# Mutations of a minibinder against a Flavobacteriales protein-tyrosine-phosphatase

Target sequence: MTTPSYKILTVCLGNICRSPIAHGLVEHHANSMGITVEVDSAGTIGAHSGNAPDSRSIEIMARHGIDISNQKSRKFKLDDFGYYDLILVMDRSNYEDVVSLARDEDEVSRVKMVISDQDVPDPYYGEADGFKLVYDMLNREIPVWLGGLGR

Starting binder sequence: QVLPPDELRSELVEGLSPFIPERDRRWFLEMNERSFARTFTNAVGFLSKKFPGHAAELYALLRRFQRWARAARRARQ

Structure prediction before any mutation:
Amino acid sequence: MTTPSYKILTVCLGNICRSPIAHGLVEHHANSMGITVEVDSAGTIGAHSGNAPDSRSIEIMARHGIDISNQKSRKFKLDDFGYYDLILVMDRSNYEDVVSLARDEDEVSRVKMVISDQDVPDPYYGEADGFKLVYDMLNREIPVWLGGLGR
Amino acid sequence: QVLPPDELRSELVEGLSPFIPERDRRWFLEMNERSFARTFTNAVGFLSKKFPGHAAELYALLRRFQRWARAARRARQ
């Protein structure tokens, strides 16, 4: 007997800073909560495809006992709409990019901002404390999303 | 002298190019308008602190973008 897995995609601009942290936090919290999920991450642009996460993302996650160093960046693709039950985007610009590719309202409905009324800021052009802020925001919100699965 | 959006974007990115890695140039050219506005603003602020001797030149790029953005909003009204 198999339990159906819930499929989550996390999405930011480049898939090296924010969505890798979200990806690792989904895996971490789902395991702690006994929830079966399949998770991946992607970027709205492909300029970084095939790269590991930003070293600053790897560092903040390692401080919390989570290894994301084996992730590889990729661009969001149309088939992701059919595969993932939930597509979590980090900011409104990511939201607009992904929904602009959606072919119907069902696909639009799968796309949600991780924080419904707030952007998770892009820490790329900033100091190291921006990565801690991103971690703290996502670590707060992701357990809420996972606790709501199947509702 | 209002440039088309793609030509202005290319000129703004070229102005940043001495201060950013080549991969970032590709990012700026691929972004949608909203992502570009936010990321470019953040980059100018960050790079001006990192390269204080170039701050005036970097903020001139940002003001050029902001003037275009204001004119574009007025044209939509």

The target was a protein-tyrosine-phosphatase from Flavobacteriales, and the site consisted mostly of loops. The 77-residue binder began with Trp27 against target Ile16, Ile45, Ala47, His48 and Tyr124, and with Ile20, Phe28, Thr39, Ala43 and Phe46 around target Tyr125. Binder Arg23 and Asp24 hydrogen-bonded to this tyrosine-bearing loop, while Asn32, Arg34 and Arg38 met target Asp97, Glu96 and Asp119, respectively.

All structures and binding effects were computed, not measured, and may be mistaken. Each mutant was made from and compared with the incumbent, the best design up to that point. Mutations always refer to the binder.

## Asn32Val + Ala43Lys

With Asn32Val + Ala43Lys, the predicted complex seemed far more loosely bound, and the mutant was discarded. No reliable binding pose emerged. Valine could not supply the hydrogen bond from loop residue Asn32 to target Asp97, and lysine put a long, charged chain where Ala43, in helix 3, had rested on target Tyr125. Either change could have been responsible.

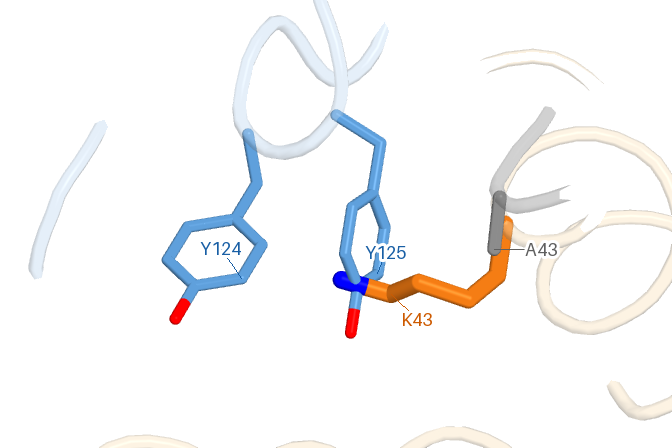
Ala43Lys near target Tyr124 and Tyr125, with the mutant overlaid on the incumbent's pose (old side chain gray, new side chain orange, target residues blue). Throughout, dashed lines are the polar contacts of just the one model drawn; the text goes by what most predictions agree on, which may be fewer bonds.

## Arg38Lys + Asn42Gln

Arg38Lys + Asn42Gln improved predicted binding, and this mutant became the incumbent. In helix 3, Arg38 had formed a salt bridge with target Asp119, whereas Lys38 bridged both Asp91 and Asp119. Gln42 grazed target Asp122 as well as Tyr125, and binder Arg23 lost its hydrogen bond to target Tyr124. The compact charged tip of lysine plausibly suited the paired aspartates, although its effect was not isolated.

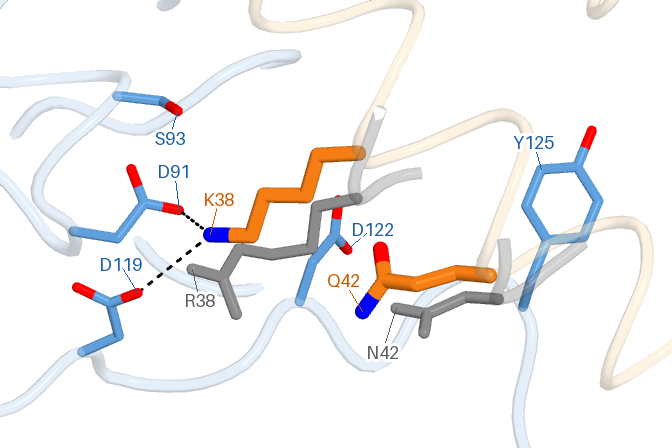
Arg38Lys + Asn42Gln with target Asp91, Ser93, Asp119, Asp122 and Tyr125.

## Trp27Leu

Bearing Trp27Leu, the binder was predicted to bind less strongly, so tryptophan stayed. From helix 2, its broad ring had covered target Ile45, Ala47, His48 and Tyr124, while leucine reached only Ile45 and His48. A short, branched side chain may have fitted this surface poorly.

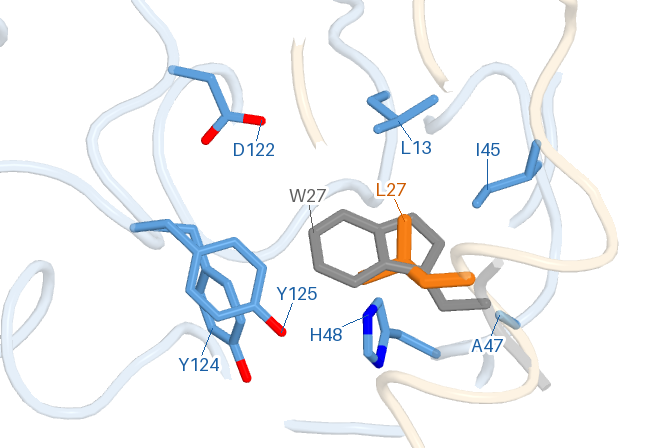
Trp27Leu with target residues including Ile45, Ala47, His48 and Tyr124.

## Ala43Asp

With Ala43Asp, the modelled complex seemed much more loosely bound, and the mutation was rejected. The mutant could not be placed on the target with confidence. Alanine had lain against target Tyr125, where a carboxylate would probably be crowded and stripped of water. Together with the lysine mutant, this suggested little room for a larger, charged residue.

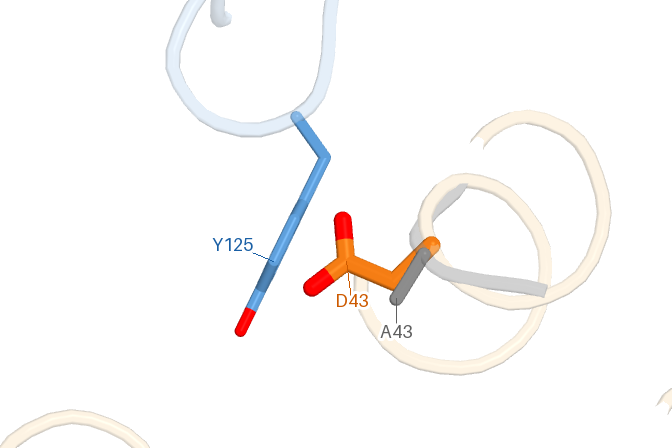
Ala43Asp beside target Tyr125, with the mutant overlaid on the incumbent's pose.

## Trp27Met + Met31Leu + Tyr59Arg

Trp27Met + Met31Leu + Tyr59Arg strengthened predicted binding, and all three were carried forward. Met27 exchanged the tryptophan's contacts for packing against target Tyr125. In the adjoining loop, Leu31 kept the contact of Met31 with target Leu13 and added Ile45. Position 59, in helix 4, made no lasting contact before or after. Binder Ile20 and Arg23 drew away from target Tyr125 and His48, respectively.

Tryptophan was thus dispensable in this combination. Flexible methionine may have adapted better than leucine at position 27, or Leu31 may have compensated, but no single mutation could be credited.

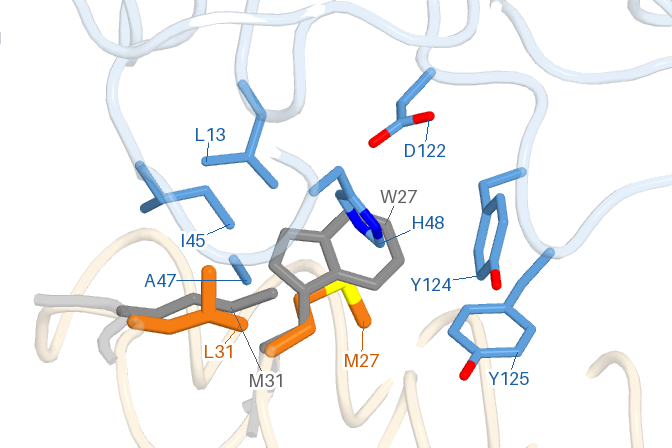
Trp27Met + Met31Leu with target residues including Leu13, Ile45, His48 and Tyr125.

## Ser35Asp + Thr39Met + Phe46His

Bearing Ser35Asp + Thr39Met + Phe46His, the binder was predicted to bind far less strongly, and the incumbent stood. All three positions lay in helix 3. Ser35 had hydrogen-bonded to target Ser93, but Asp35 lay against Ile45. Position 39 moved from target Tyr125 to Leu13 and Ile45, and His46 retained Tyr125 but lost Gly126. Binder Glu30, Asn32 and Arg34 also lost contacts with target Gly46, Asp97 and Glu96, respectively.

The binder appeared to have shifted, perhaps because Asp35 was repelled by the acidic patch or Met39 was too bulky for its place by target Tyr125.

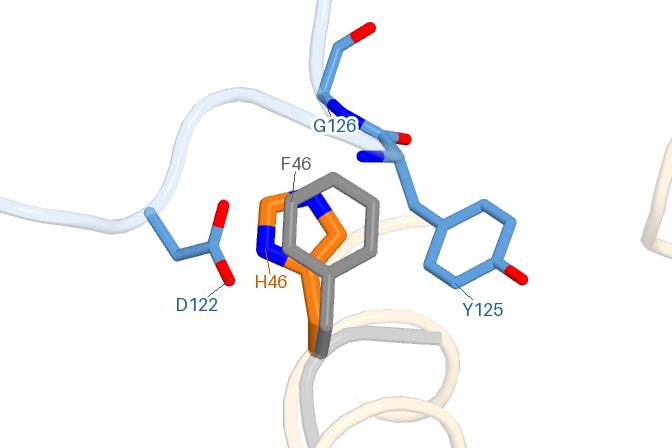
Phe46His with target Asp122, Tyr125 and Gly126, with the incumbent overlaid on the mutant's pose.

## Pro5Phe

With Pro5Phe, the predicted complex seemed more tightly bound, and the mutant became the incumbent. Neither residue at this position in helix 1 made steady contact with the target, so the contacts did not explain the gain. An effect on the binder's own fold was possible.

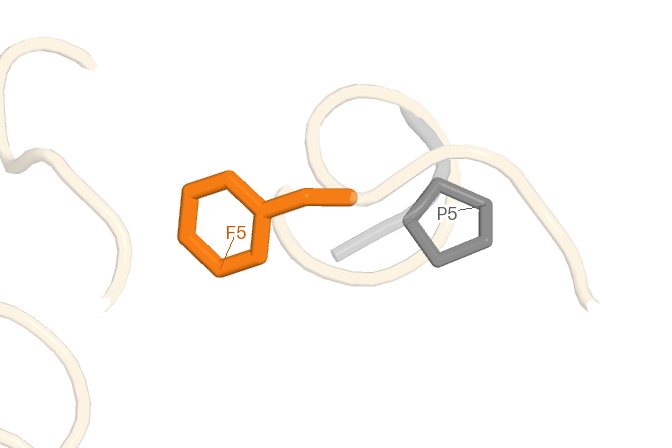
Pro5Phe, with no target residue close enough to be drawn.

## Ser10Asp + Arg25Gln

Ser10Asp + Arg25Gln had little effect on predicted binding and was not adopted. The mutations, in helices 1 and 2, made the binder more negative, but neither position engaged the target before or after.

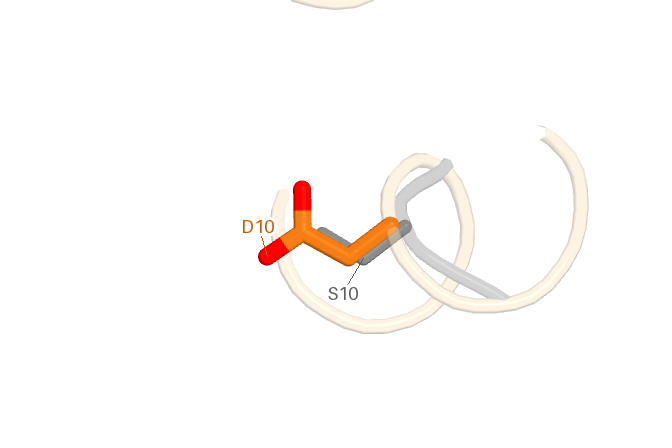
Ser10Asp, with no target residue in range.

## Arg23Val + Ala43Gly

Bearing Arg23Val + Ala43Gly, the binder was expected to bind with about the same strength, and the incumbent was kept. Arg23, in helix 2, had regained its hydrogen bond to target Tyr124; valine replaced this with packing on His48. Gly43 only brushed target Tyr125, while binder Met27, whose contacts varied between designs, settled against that ring. Binder Glu30 lost target Ala47 but gained a salt bridge to Lys75. Gains and losses may have cancelled, and the tolerance of glycine fitted a preference for small residues at position 43.

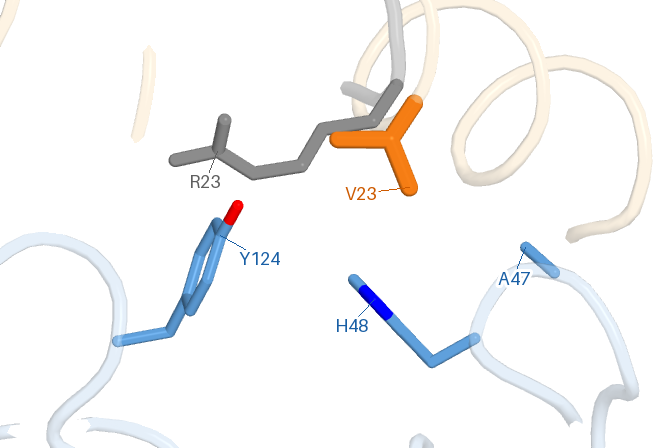
Arg23Val with target Ala47, His48 and Tyr124.

## Ser10Asp + Glu11Gln + Phe40Leu

With Ser10Asp + Glu11Gln + Phe40Leu, the modelled complex seemed about as tightly bound, and none was retained. The first two moved a negative charge along helix 1, and the third shrank a hydrophobic side chain in helix 3. None held a contact with the target in either design.

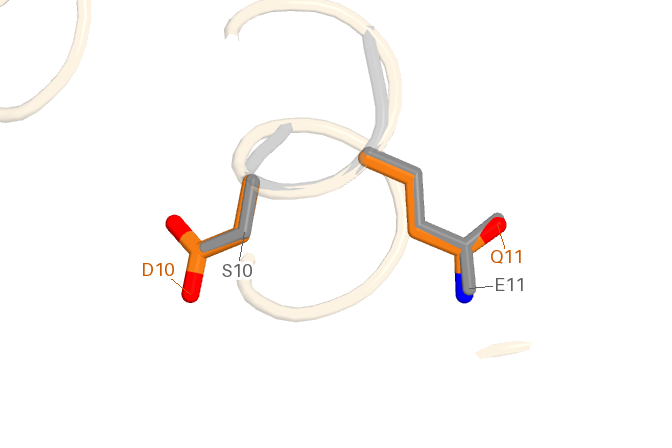
Ser10Asp + Glu11Gln, with no target residue in range.

## Leu8Ile + Glu11Gln

Leu8Ile + Glu11Gln left predicted binding essentially unchanged and was set aside. These conservative exchanges in helix 1 altered branching and removed a charge, both away from the interface.

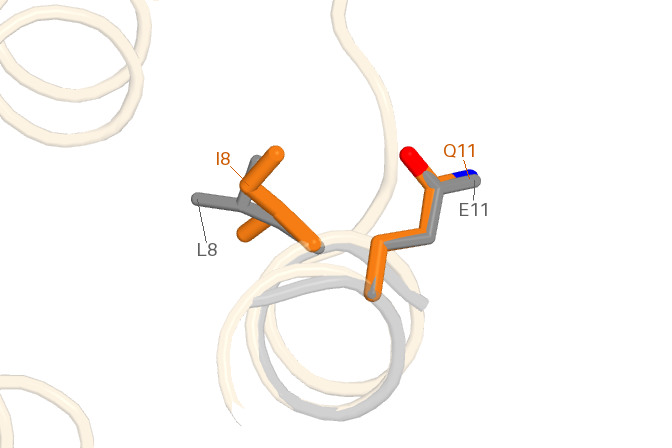
Leu8Ile + Glu11Gln, with no target residue nearby.

## Arg23Phe + Ser35His + Lys38Tyr

Bearing Arg23Phe + Ser35His + Lys38Tyr, the binder was predicted to bind less strongly and was discarded. Phe23 traded the hydrogen bond to target Tyr124 for packing on Ile16 and His48. Ser35 had hydrogen-bonded to target Ser93 and Asp97; histidine kept the bond to Asp97 and leaned on Leu13 and Ser93, while binder Arg34 lost its packing on Ser93. Tyr38 gave up the salt bridges to target Asp91 and Asp119 and merely skimmed Pro121 and Asp122. Removing the positive charge facing these aspartates was a likely cost, though it was not tested alone.

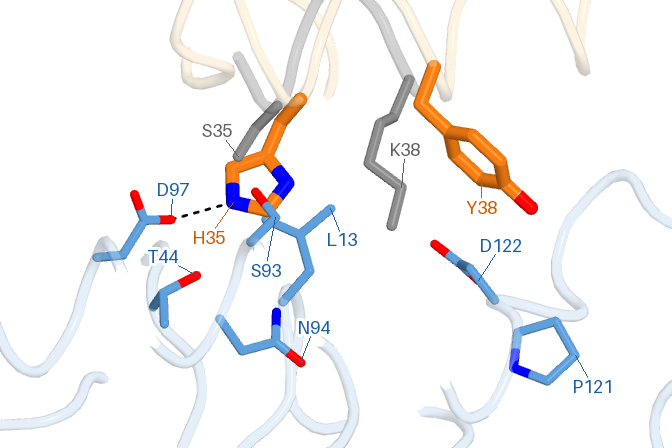
Ser35His + Lys38Tyr with target residues including Leu13, Ser93, Asp97, Pro121 and Asp122.

## Leu31Val

With Leu31Val, the predicted complex seemed more loosely bound, so leucine stayed. Both side chains touched target Leu13 and Ile45, so no lost partner accounted for the result. Valine, shorter than either leucine or the original methionine, probably filled this hydrophobic patch less completely.

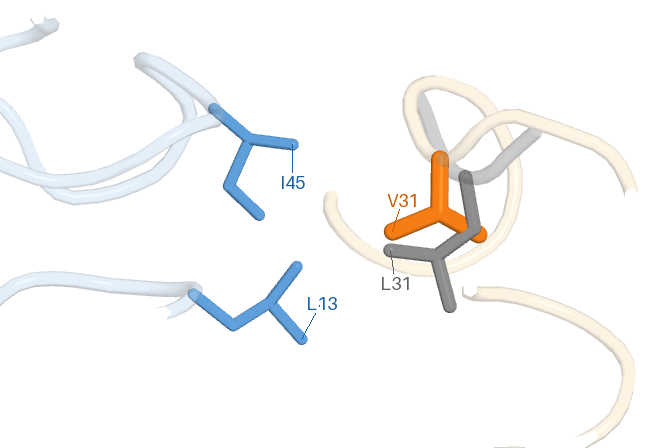
Leu31Val with target Leu13 and Ile45.

## Arg25Gln

Arg25Gln had no appreciable effect on predicted binding and was not kept. Although it sat in helix 2 beside the hydrogen-bonding Asp24, position 25 did not engage the target as either residue, and its charge appeared dispensable.

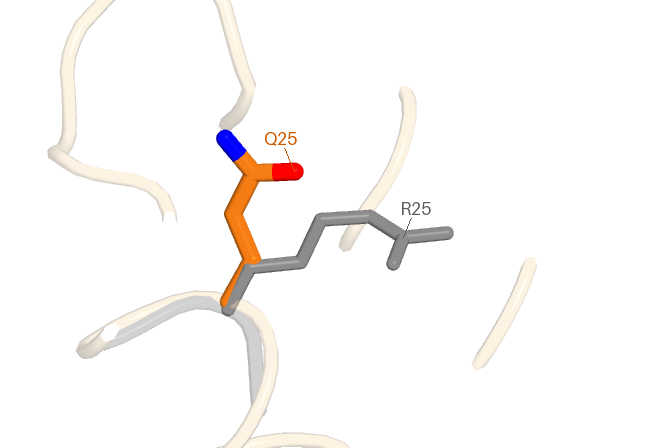
Arg25Gln, with no target residue nearby.

## Glu11Gln + Arg25Gln + Phe40Leu

Bearing Glu11Gln + Arg25Gln + Phe40Leu, the binder was expected to bind about as strongly, and the incumbent remained. Removing opposite charges preserved the net charge, and all three positions stayed out of steady contact with the target.

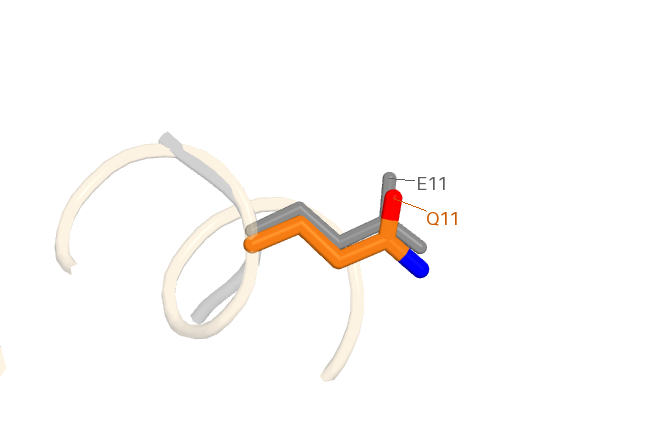
Glu11Gln, with no target residue in range.

## Leu8Ile + Arg25Gln + Gly45Pro

With Leu8Ile + Arg25Gln + Gly45Pro, the modelled complex seemed just about as tightly bound, and the mutant was not adopted. None of these positions had a stable target partner before or after. Proline usually disturbs a helix, but in helix 3, next to binder Phe46, it brought no evident penalty.

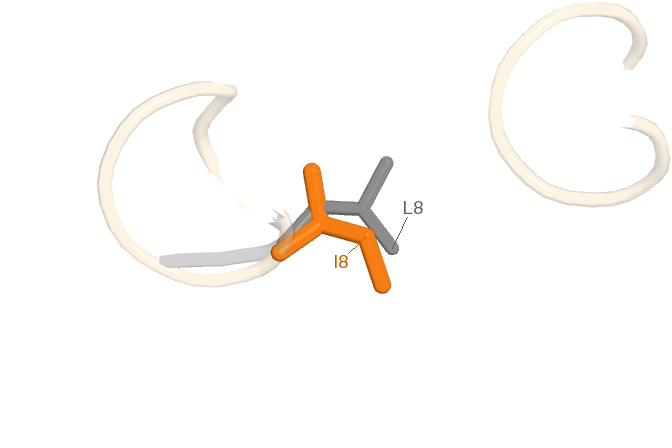
Leu8Ile, with no target residue in range.

## Phe40Leu

Phe40Leu made little difference to predicted binding and was not retained. Unlike its binder neighbour Thr39, neither residue packed against the target, and the aromatic ring appeared unnecessary.

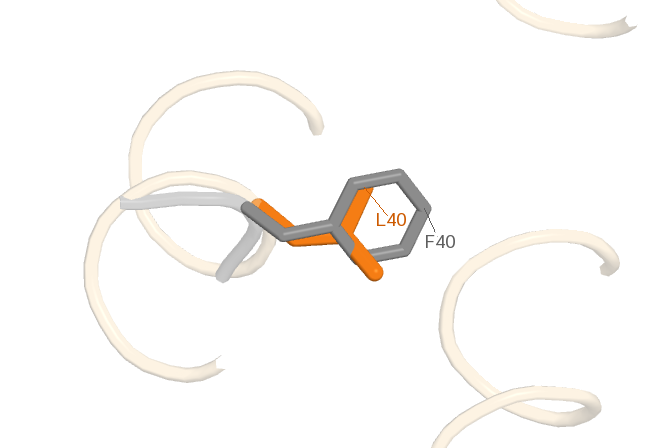
Phe40Leu, with no target residue nearby.

## Glu11Gln + Arg25Gln + Gly45Pro

Bearing Glu11Gln + Arg25Gln + Gly45Pro, the binder was predicted to bind with nearly unchanged strength, and the incumbent stood. As in earlier combinations, these side chains neither made nor broke steady contacts with the target.

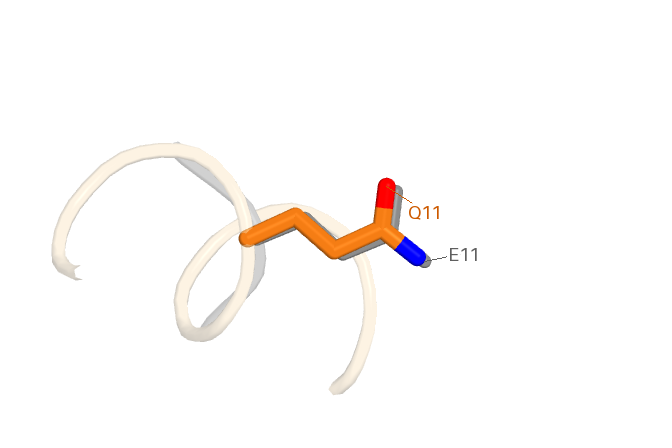
Glu11Gln, with no target residue nearby.

## Gln42Asn + Phe46Tyr

With Gln42Asn + Phe46Tyr, the predicted complex seemed about as tightly bound, and neither was kept. Asn42 grazed target Asp122 and Tyr125 as glutamine had, and Tyr46 preserved the packing on Tyr125 and Gly126. The added hydroxyl was apparently tolerated. Because restoring asparagine showed no cost here, the earlier gain from Arg38Lys + Asn42Gln more likely came from lysine.

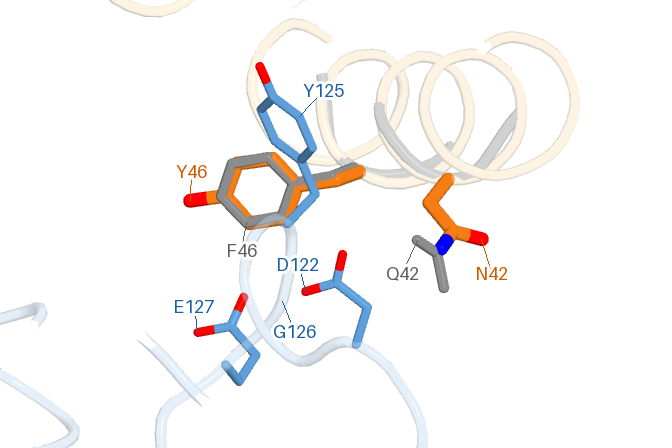
Gln42Asn + Phe46Tyr with target Asp122, Tyr125, Gly126 and Glu127.

## The best design and the preferences of the target

The best design carried Pro5Phe + Trp27Met + Met31Leu + Arg38Lys + Asn42Gln + Tyr59Arg. It was predicted to bind far better than the starting design, with a confidently modelled interface.

Final binder sequence: QVLPFDELRSELVEGLSPFIPERDRRMFLELNERSFAKTFTQAVGFLSKKFPGHAAELRALLRRFQRWARAARRARQ

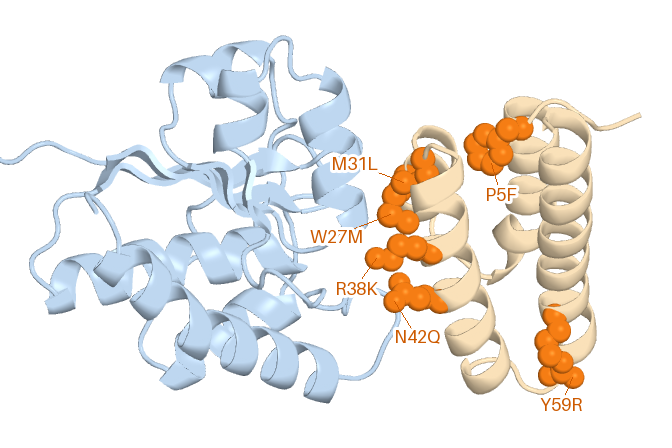
The final complex, with the target pale blue, the binder pale orange and side chains that differ from the start shown as orange spheres.

The predictions favored a close, uncharged enclosure of target Tyr125 by binder Phe28, Thr39, Ala43 and Phe46, with Arg23 and Asp24 hydrogen-bonding to the same loop. Position 43 suited a small residue, and position 46 accepted phenylalanine or tyrosine. Target Leu13 and Ile45 were best served by a hydrophobic residue of leucine's reach at position 31. Beside it, Met27 finally packed on target Ile45, and Glu30 hydrogen-bonded to the backbone of target Gly46 and Ala47.

On the acidic side, the predictions favored positive charges and hydrogen-bond donors: Lys38 between target Asp91 and Asp119, Arg34 against Ser93, Glu96 and Asp97, Ser35 at Ser93 and Asp97, and Asn32 at Asp97. They disfavored Asp43, Val31 and Leu27 individually, and, less certainly because these came in combinations, Lys43, a bulky residue at 39, His46, and the replacement of Asn32, Ser35 or Lys38. Changes away from the interface were mostly neutral, with Pro5Phe an unexplained exception.